The target is a bacterial protein containing a START domain of the coenzyme Q-binding COQ10 type.

Target sequence: MPRIEKSVSVNAPAEKLFEVLQQAESFAQFLPHARNVQVLERTENGVLVEWEVIAPGVGMPVRWKSRHTIDAANHRVTMQPEGDSLVKLNGEWRVEPEGAGSKLAAILDYEANVPPMFASLAQNAVNTIIQDWLNGFKQRAEG

Starting minibinder, 63 residues: NEEEIRREARRAASDFVESFMRANGAAPFDPELVRASLRNLTAAAIKEMRAEARRARRSGRSQ

The target's site is largely hydrophobic. It includes a loop and strand running from Val58 to Arg63, loop residues Leu86, Val114 and Pro115, and a helix carrying Met117 and Phe118. The binder meets it with two helices joined by a loop.

All structures here are predicted, and the binding outcomes are computed from them rather than measured. Each mutant is made from, and compared with, the best design so far, called the parent sequence. Residues belong to the binder unless assigned to the target.

## Asn24Ser and Leu41Val

How do Asn24Ser and Leu41Val affect the thermodynamic favourability of binding?

Prediction: It is essentially unaffected, so the parent sequence stays.

In helix 1, serine loses Asn24's hydrogen bond to the backbone of target Arg63. In helix 2, valine keeps leucine's contacts with target Val58 and Phe118. Met21 and Phe29 settle against target Met60, perhaps offsetting the lost bond.

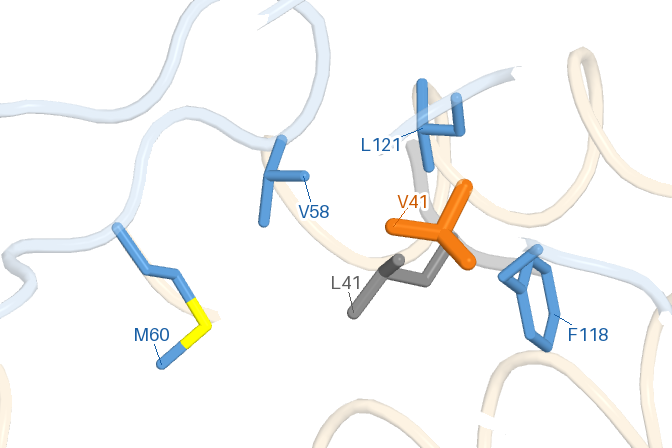
Leu41Val near target Val58 and Phe118, with the old side chain gray, the new one orange and target residues blue. Here and below, any dashes link polar atoms that lie close in one sampled model; the discussion ignores those that don't recur across predictions.

## Phe16Tyr and Leu33Pro

Does Phe16Tyr with Leu33Pro favour or disfavour binding?

Prediction: It strongly disfavours binding.

Phe16, in helix 1, nestles among target Met60, Leu86, Val114, Pro115 and Phe118, while Leu33 only grazes the target. The mutant cannot be placed reliably. Proline may disrupt helix 2, though neither replacement is tested alone.

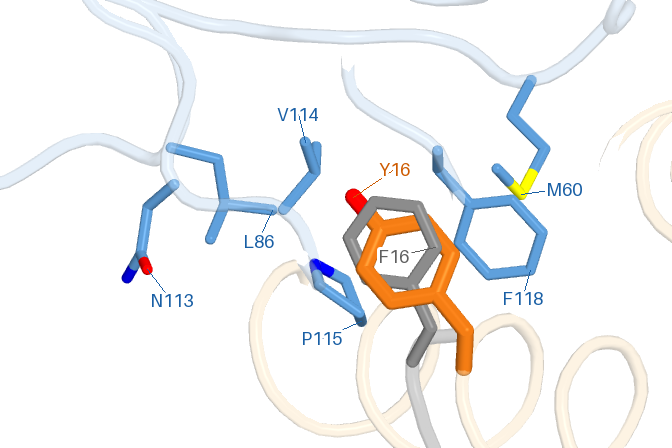
Phe16Tyr among target Met60, Leu86, Val114 and Phe118.

## Phe16Val and Ala44Lys

True or false: Phe16Val with Ala44Lys strengthens binding?

Prediction: False; binding gets weaker.

No dependable bound structure emerges. Ala44, in helix 2, has little contact to lose, whereas valine is plausibly too short to fill Phe16's place. The lysine could also contribute.

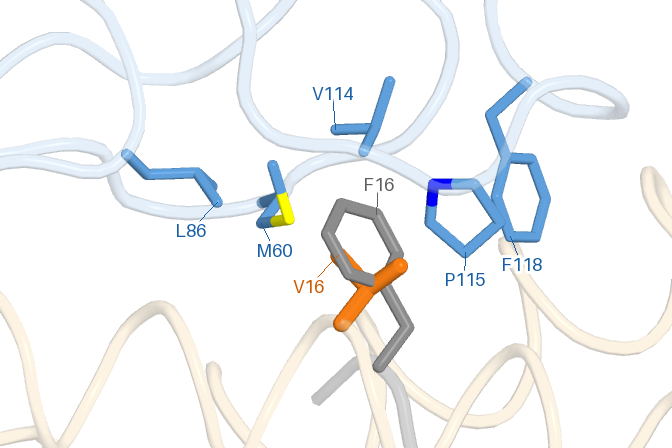
Phe16Val among target Met60, Leu86 and Phe118.

## Pro28Leu

Does Pro28Leu make this binder stickier to the target?

Prediction: Yes, much stickier. This mutant becomes the parent sequence.

The loop proline only brushes target Arg63. Leucine lies against target Glu52, Pro61 and Arg63, and its backbone hydrogen-bonds to target Arg35. Phe29 gains contact with target Met60, and Leu33 with target Ile54 and Pro61, although Ser37 loses some packing. A longer side chain and freer backbone probably help seat the whole loop.

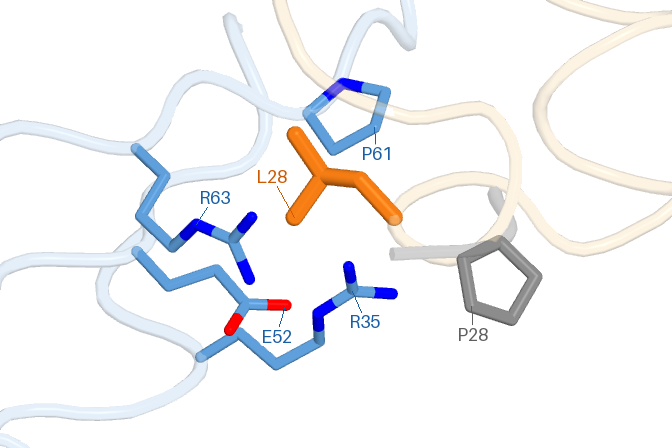
Pro28Leu near target Arg35, Glu52, Pro61 and Arg63, with the old binder overlaid on the new pose.

## Phe16Tyr and Phe20Gly

How would binding shift with Phe16Tyr and Phe20Gly?

Prediction: It would probably not shift, and neither replacement is kept.

Tyr16 retains Phe16's contacts except target Leu86 and hydrogen-bonds to the backbone of target Asn113. A turn further along, glycine gives up most of Phe20's contact with target Met60 and Leu86. New contacts, including Ala23 against target Leu86, may compensate.

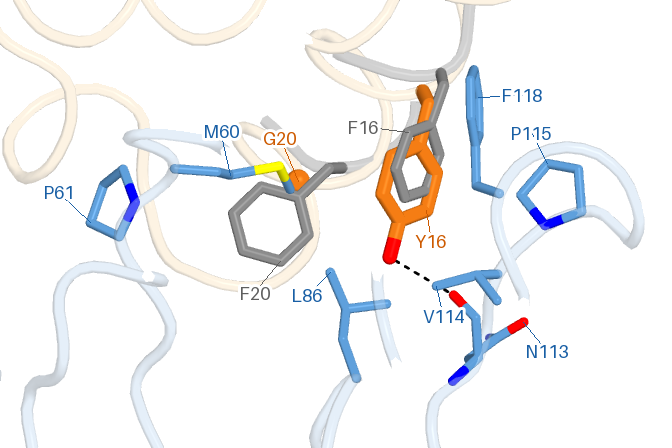
Phe16Tyr and Phe20Gly near target Met60, Leu86, Asn113 and Phe118.

## Leu41Pro

Is the Leu41Pro mutant likely to gain or lose affinity?

Prediction: Likely to lose a great deal.

Leu41 rests against target Val58 and Phe118, and with proline there the binder finds no convincing placement. Since valine is tolerated, the likely problem is that proline, lacking a backbone NH, distorts helix 2.

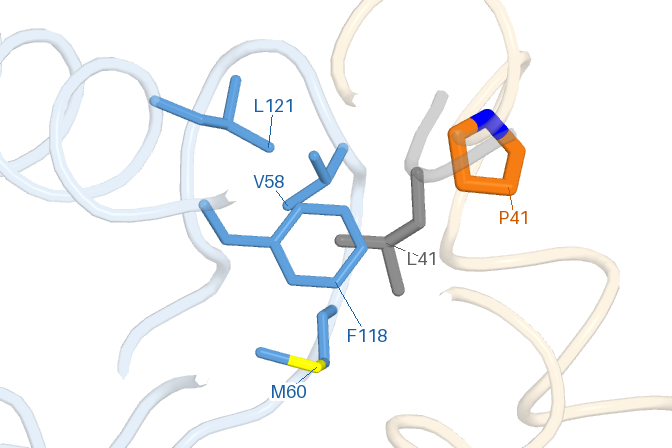
Leu41Pro near target Val58 and Phe118.

## Ser37Glu

How does Ser37Glu affect the thermodynamic favourability of binding?

Prediction: It goes down sharply.

Ser37, in helix 2, hydrogen-bonds to the target backbone at Gly59 and Met60. Glutamate keeps only the first bond. It adds packing, but Phe16 parts from target Met60 and Leu86, and Leu28 loses its hydrogen bond. The larger, charged side chain seems to push the binder out of position.

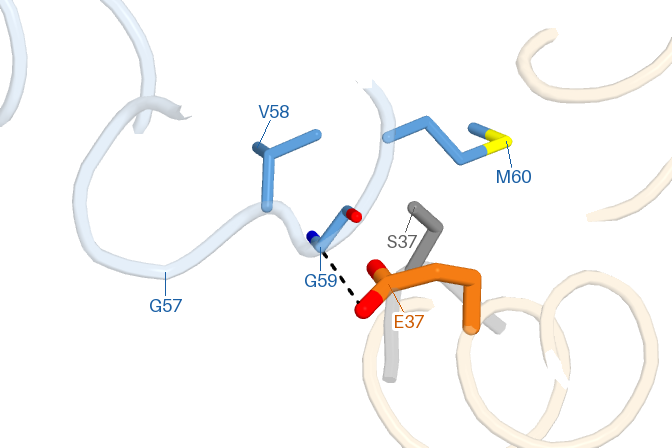
Ser37Glu beside target Val58, Gly59 and Met60.

## Phe29Leu and Leu33Phe

Does Phe29Leu with Leu33Phe favour or disfavour binding?

Prediction: It heavily disfavours binding.

In the loop, Phe29 covers target Met60 and Pro61, but leucine makes no lasting contact. Phe33 trades target Ile54 for Met60, and Leu28 loses most of its contacts. Moving the ring apparently unseats the loop.

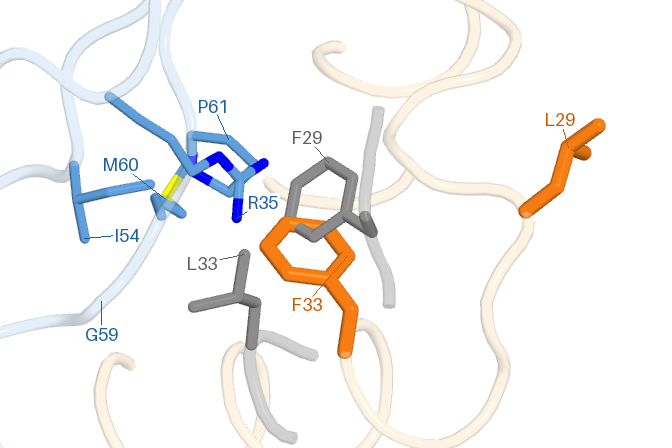
Phe29Leu and Leu33Phe near target Ile54, Met60 and Pro61.

## Phe20Gln and Ala36Val

True or false: Phe20Gln with Ala36Val strengthens binding?

Prediction: True, binding improves. Both replacements join the parent sequence.

Glutamine lies against target Met60 and Leu86, as phenylalanine does. Val36, in helix 2, only skims target Val58 and Gly59, like alanine. Ser37 regains packing against target Met60, but the contacts do not clearly explain the gain or single out either replacement.

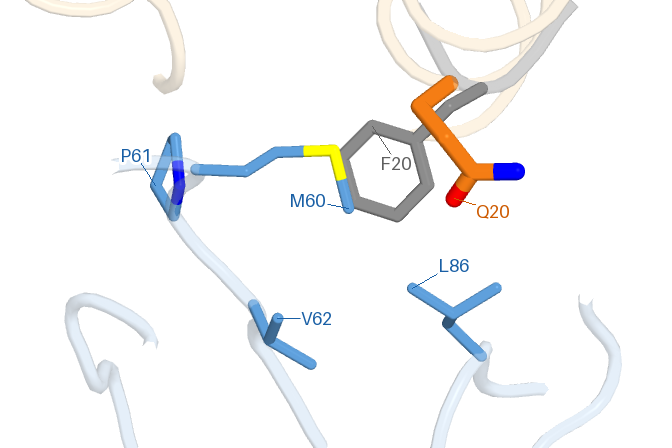
Phe20Gln near target Met60 and Leu86.

## Phe29Asn

Does Phe29Asn make this binder stickier?

Prediction: No, less sticky.

Small, polar asparagine fails to hold the ring's contacts with target Met60 and Pro61. Leu28 also loses its hydrogen bond and its packing against target Glu52 and Arg63, suggesting that Phe29 supports its neighbour.

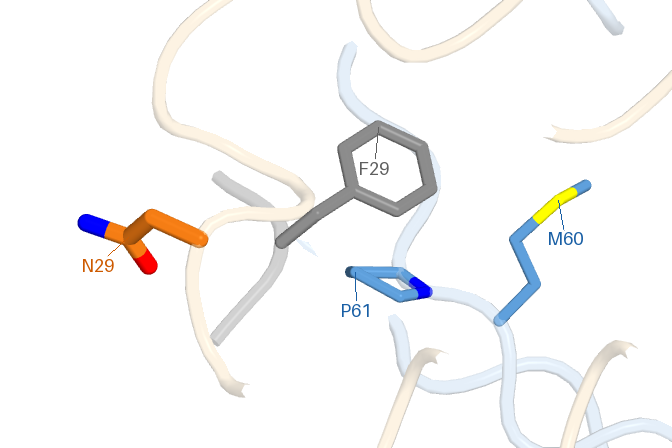
Phe29Asn near target Met60 and Pro61.

## Asn24Gln and Asp30Thr

How would binding shift with Asn24Gln and Asp30Thr?

Prediction: It would probably strengthen. Both enter the parent sequence.

Gln24 keeps the bond from its own backbone to target Arg63 and adds hydrogen bonds to the target backbone at Pro61 and Arg63. Loop position 30 hardly reaches target Arg35 either way. Glutamine's extra length is a plausible explanation, though it is not tested separately.

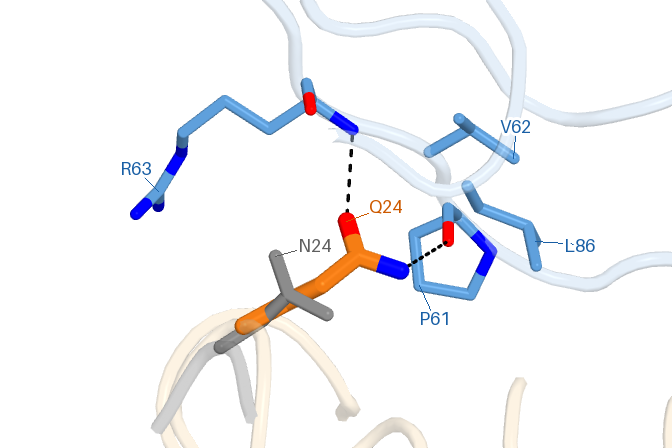
Asn24Gln beside target Pro61, Val62 and Arg63.

## Phe16Ile and Thr30Trp

Is a mutant with Phe16Ile and Thr30Trp likely to gain or lose affinity?

Prediction: Likely to lose substantially.

Isoleucine reaches only target Val114 and Phe118, and Gln20, Gln24 and Asn40 also lose contacts. Trp30 now leans on target Arg35. An underfilled hydrophobic patch is a likely cause, although the bulky tryptophan may share the blame.

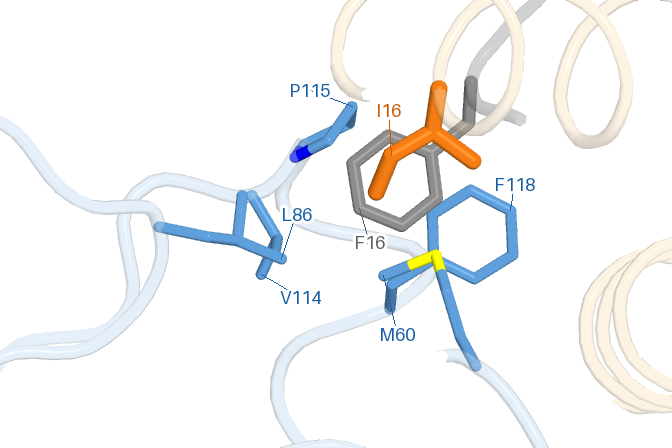
Phe16Ile among target Met60, Leu86, Val114 and Phe118.

## Ala13Leu and Gln20Phe

How do Ala13Leu and Gln20Phe affect the thermodynamic favourability of binding?

Prediction: It falls steeply.

Leu13, in helix 1, presses against target Phe118, which alanine scarcely reaches. Phe20 keeps glutamine's partners, but Gln24 and Ser37 lose hydrogen bonding, and Phe29 leaves target Met60. Since earlier parent sequences accommodate Phe20, crowding by leucine may contribute.

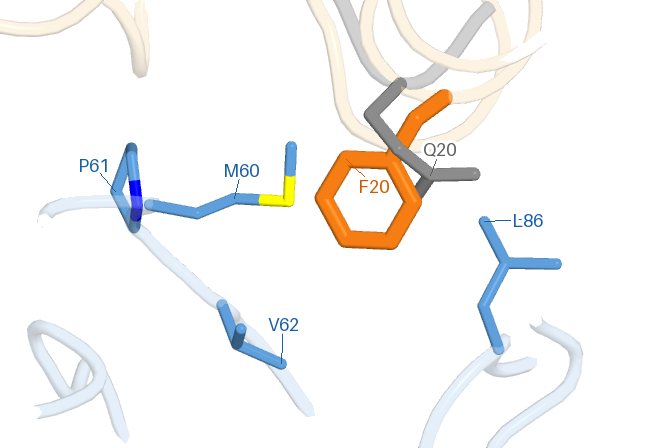
Gln20Phe near target Met60 and Leu86.

## Ala12Val and Ala44Arg

Does Ala12Val with Ala44Arg favour or disfavour binding?

Prediction: It does neither, so the parent sequence stands.

Val12, in helix 1, keeps target Met117 and adds Phe118. Arg44 extends onto target Phe118 and Leu121. Ser37 loses its hydrogen bonds, possibly cancelling the extra packing.

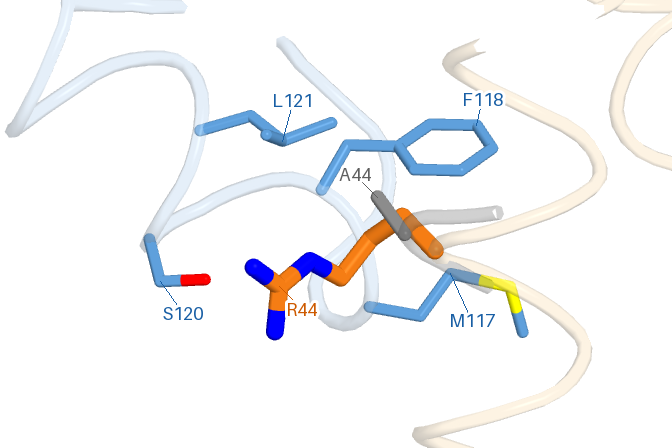
Ala44Arg near target Phe118 and Leu121.

## Phe29Ile

True or false: Phe29Ile strengthens binding?

Prediction: False; binding weakens.

Isoleucine retains target Pro61 but loses Met60. Being hydrophobic seems insufficient here, probably because spanning both takes a broad ring.

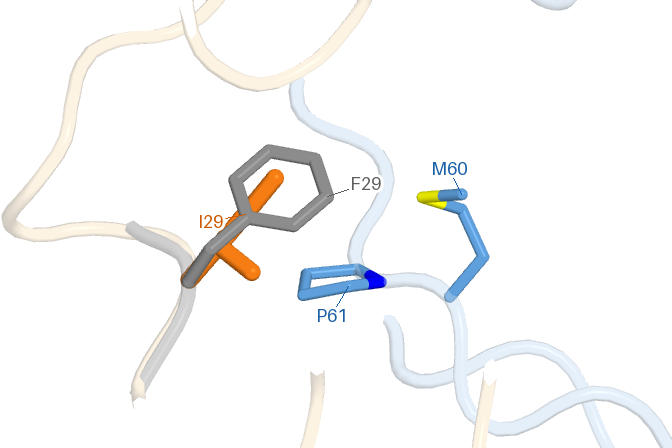
Phe29Ile near target Met60 and Pro61.

## Asn40Tyr

Does Asn40Tyr make this binder stickier?

Prediction: No, about equally sticky, and Asn40 stays.

From helix 2, asparagine hydrogen-bonds to the target backbone at Gly57 and Val58. Tyrosine lies against those residues instead, and Ser37's hydrogen bonds also disappear. Added surface contact may balance the lost bonds.

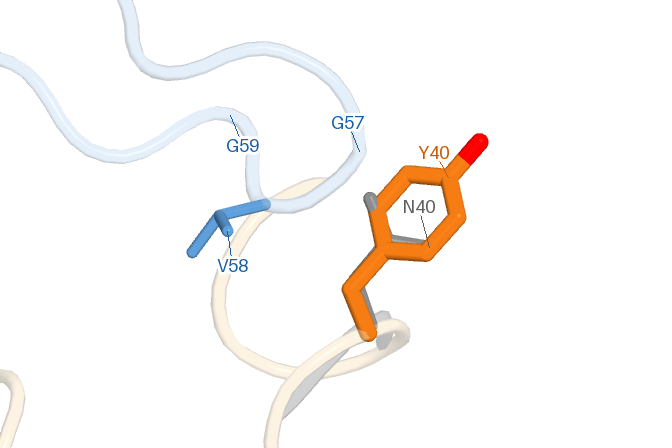
Asn40Tyr beside target Gly57, Val58 and Gly59.

## Ser14Ala and Ser62Leu

How would binding shift with Ser14Ala and Ser62Leu?

Prediction: It would probably hold steady, and neither is kept.

Position 14, in helix 1, and position 62, in the tail, make no persistent target contact before or after. Ser37 and Asn40 lose hydrogen bonding without an evident cost.

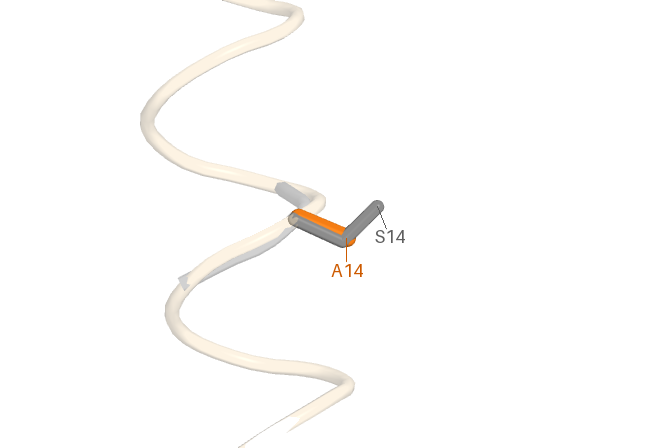
Ser14Ala, with no target residue close enough to draw.

## What the predictions favour

The best design carries Phe20Gln, Asn24Gln, Pro28Leu, Asp30Thr and Ala36Val. Its interface is confidently modelled, and it is predicted to bind far better than the start.

Final sequence: NEEEIRREARRAASDFVESQMRAQGAALFTPELVRVSLRNLTAAAIKEMRAEARRARRSGRSQ

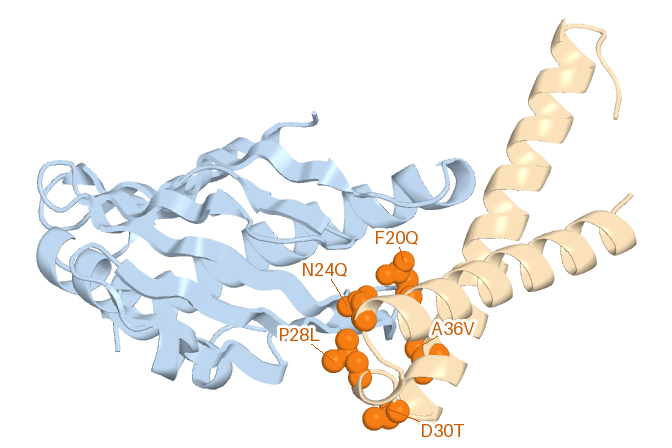
The final complex, with the target pale blue, the binder pale orange and side chains that differ from the start as orange spheres.

The predictions favour an aromatic ring at position 16, between target Met60 and Phe118, and a helix-compatible hydrophobic residue at 41. Around target Pro61 they favour Leu28, the clearest single gain, alongside Leu33 and Phe29, whose ring no tested substitute matches.

Along the target's exposed backbone, they favour a small polar residue at 37 and glutamine at 24. That glutamine, like Gln20 against target Met60 and Leu86, is supported only as part of a paired change. Position 40 accepts either hydrogen bonding or aromatic packing, and extra bulk at 12 and 44 brings no predicted benefit.

The choices to avoid are proline within helix 2, glutamate at 37, non-aromatic residues at 16 or 29, and possibly a bulky residue at 13.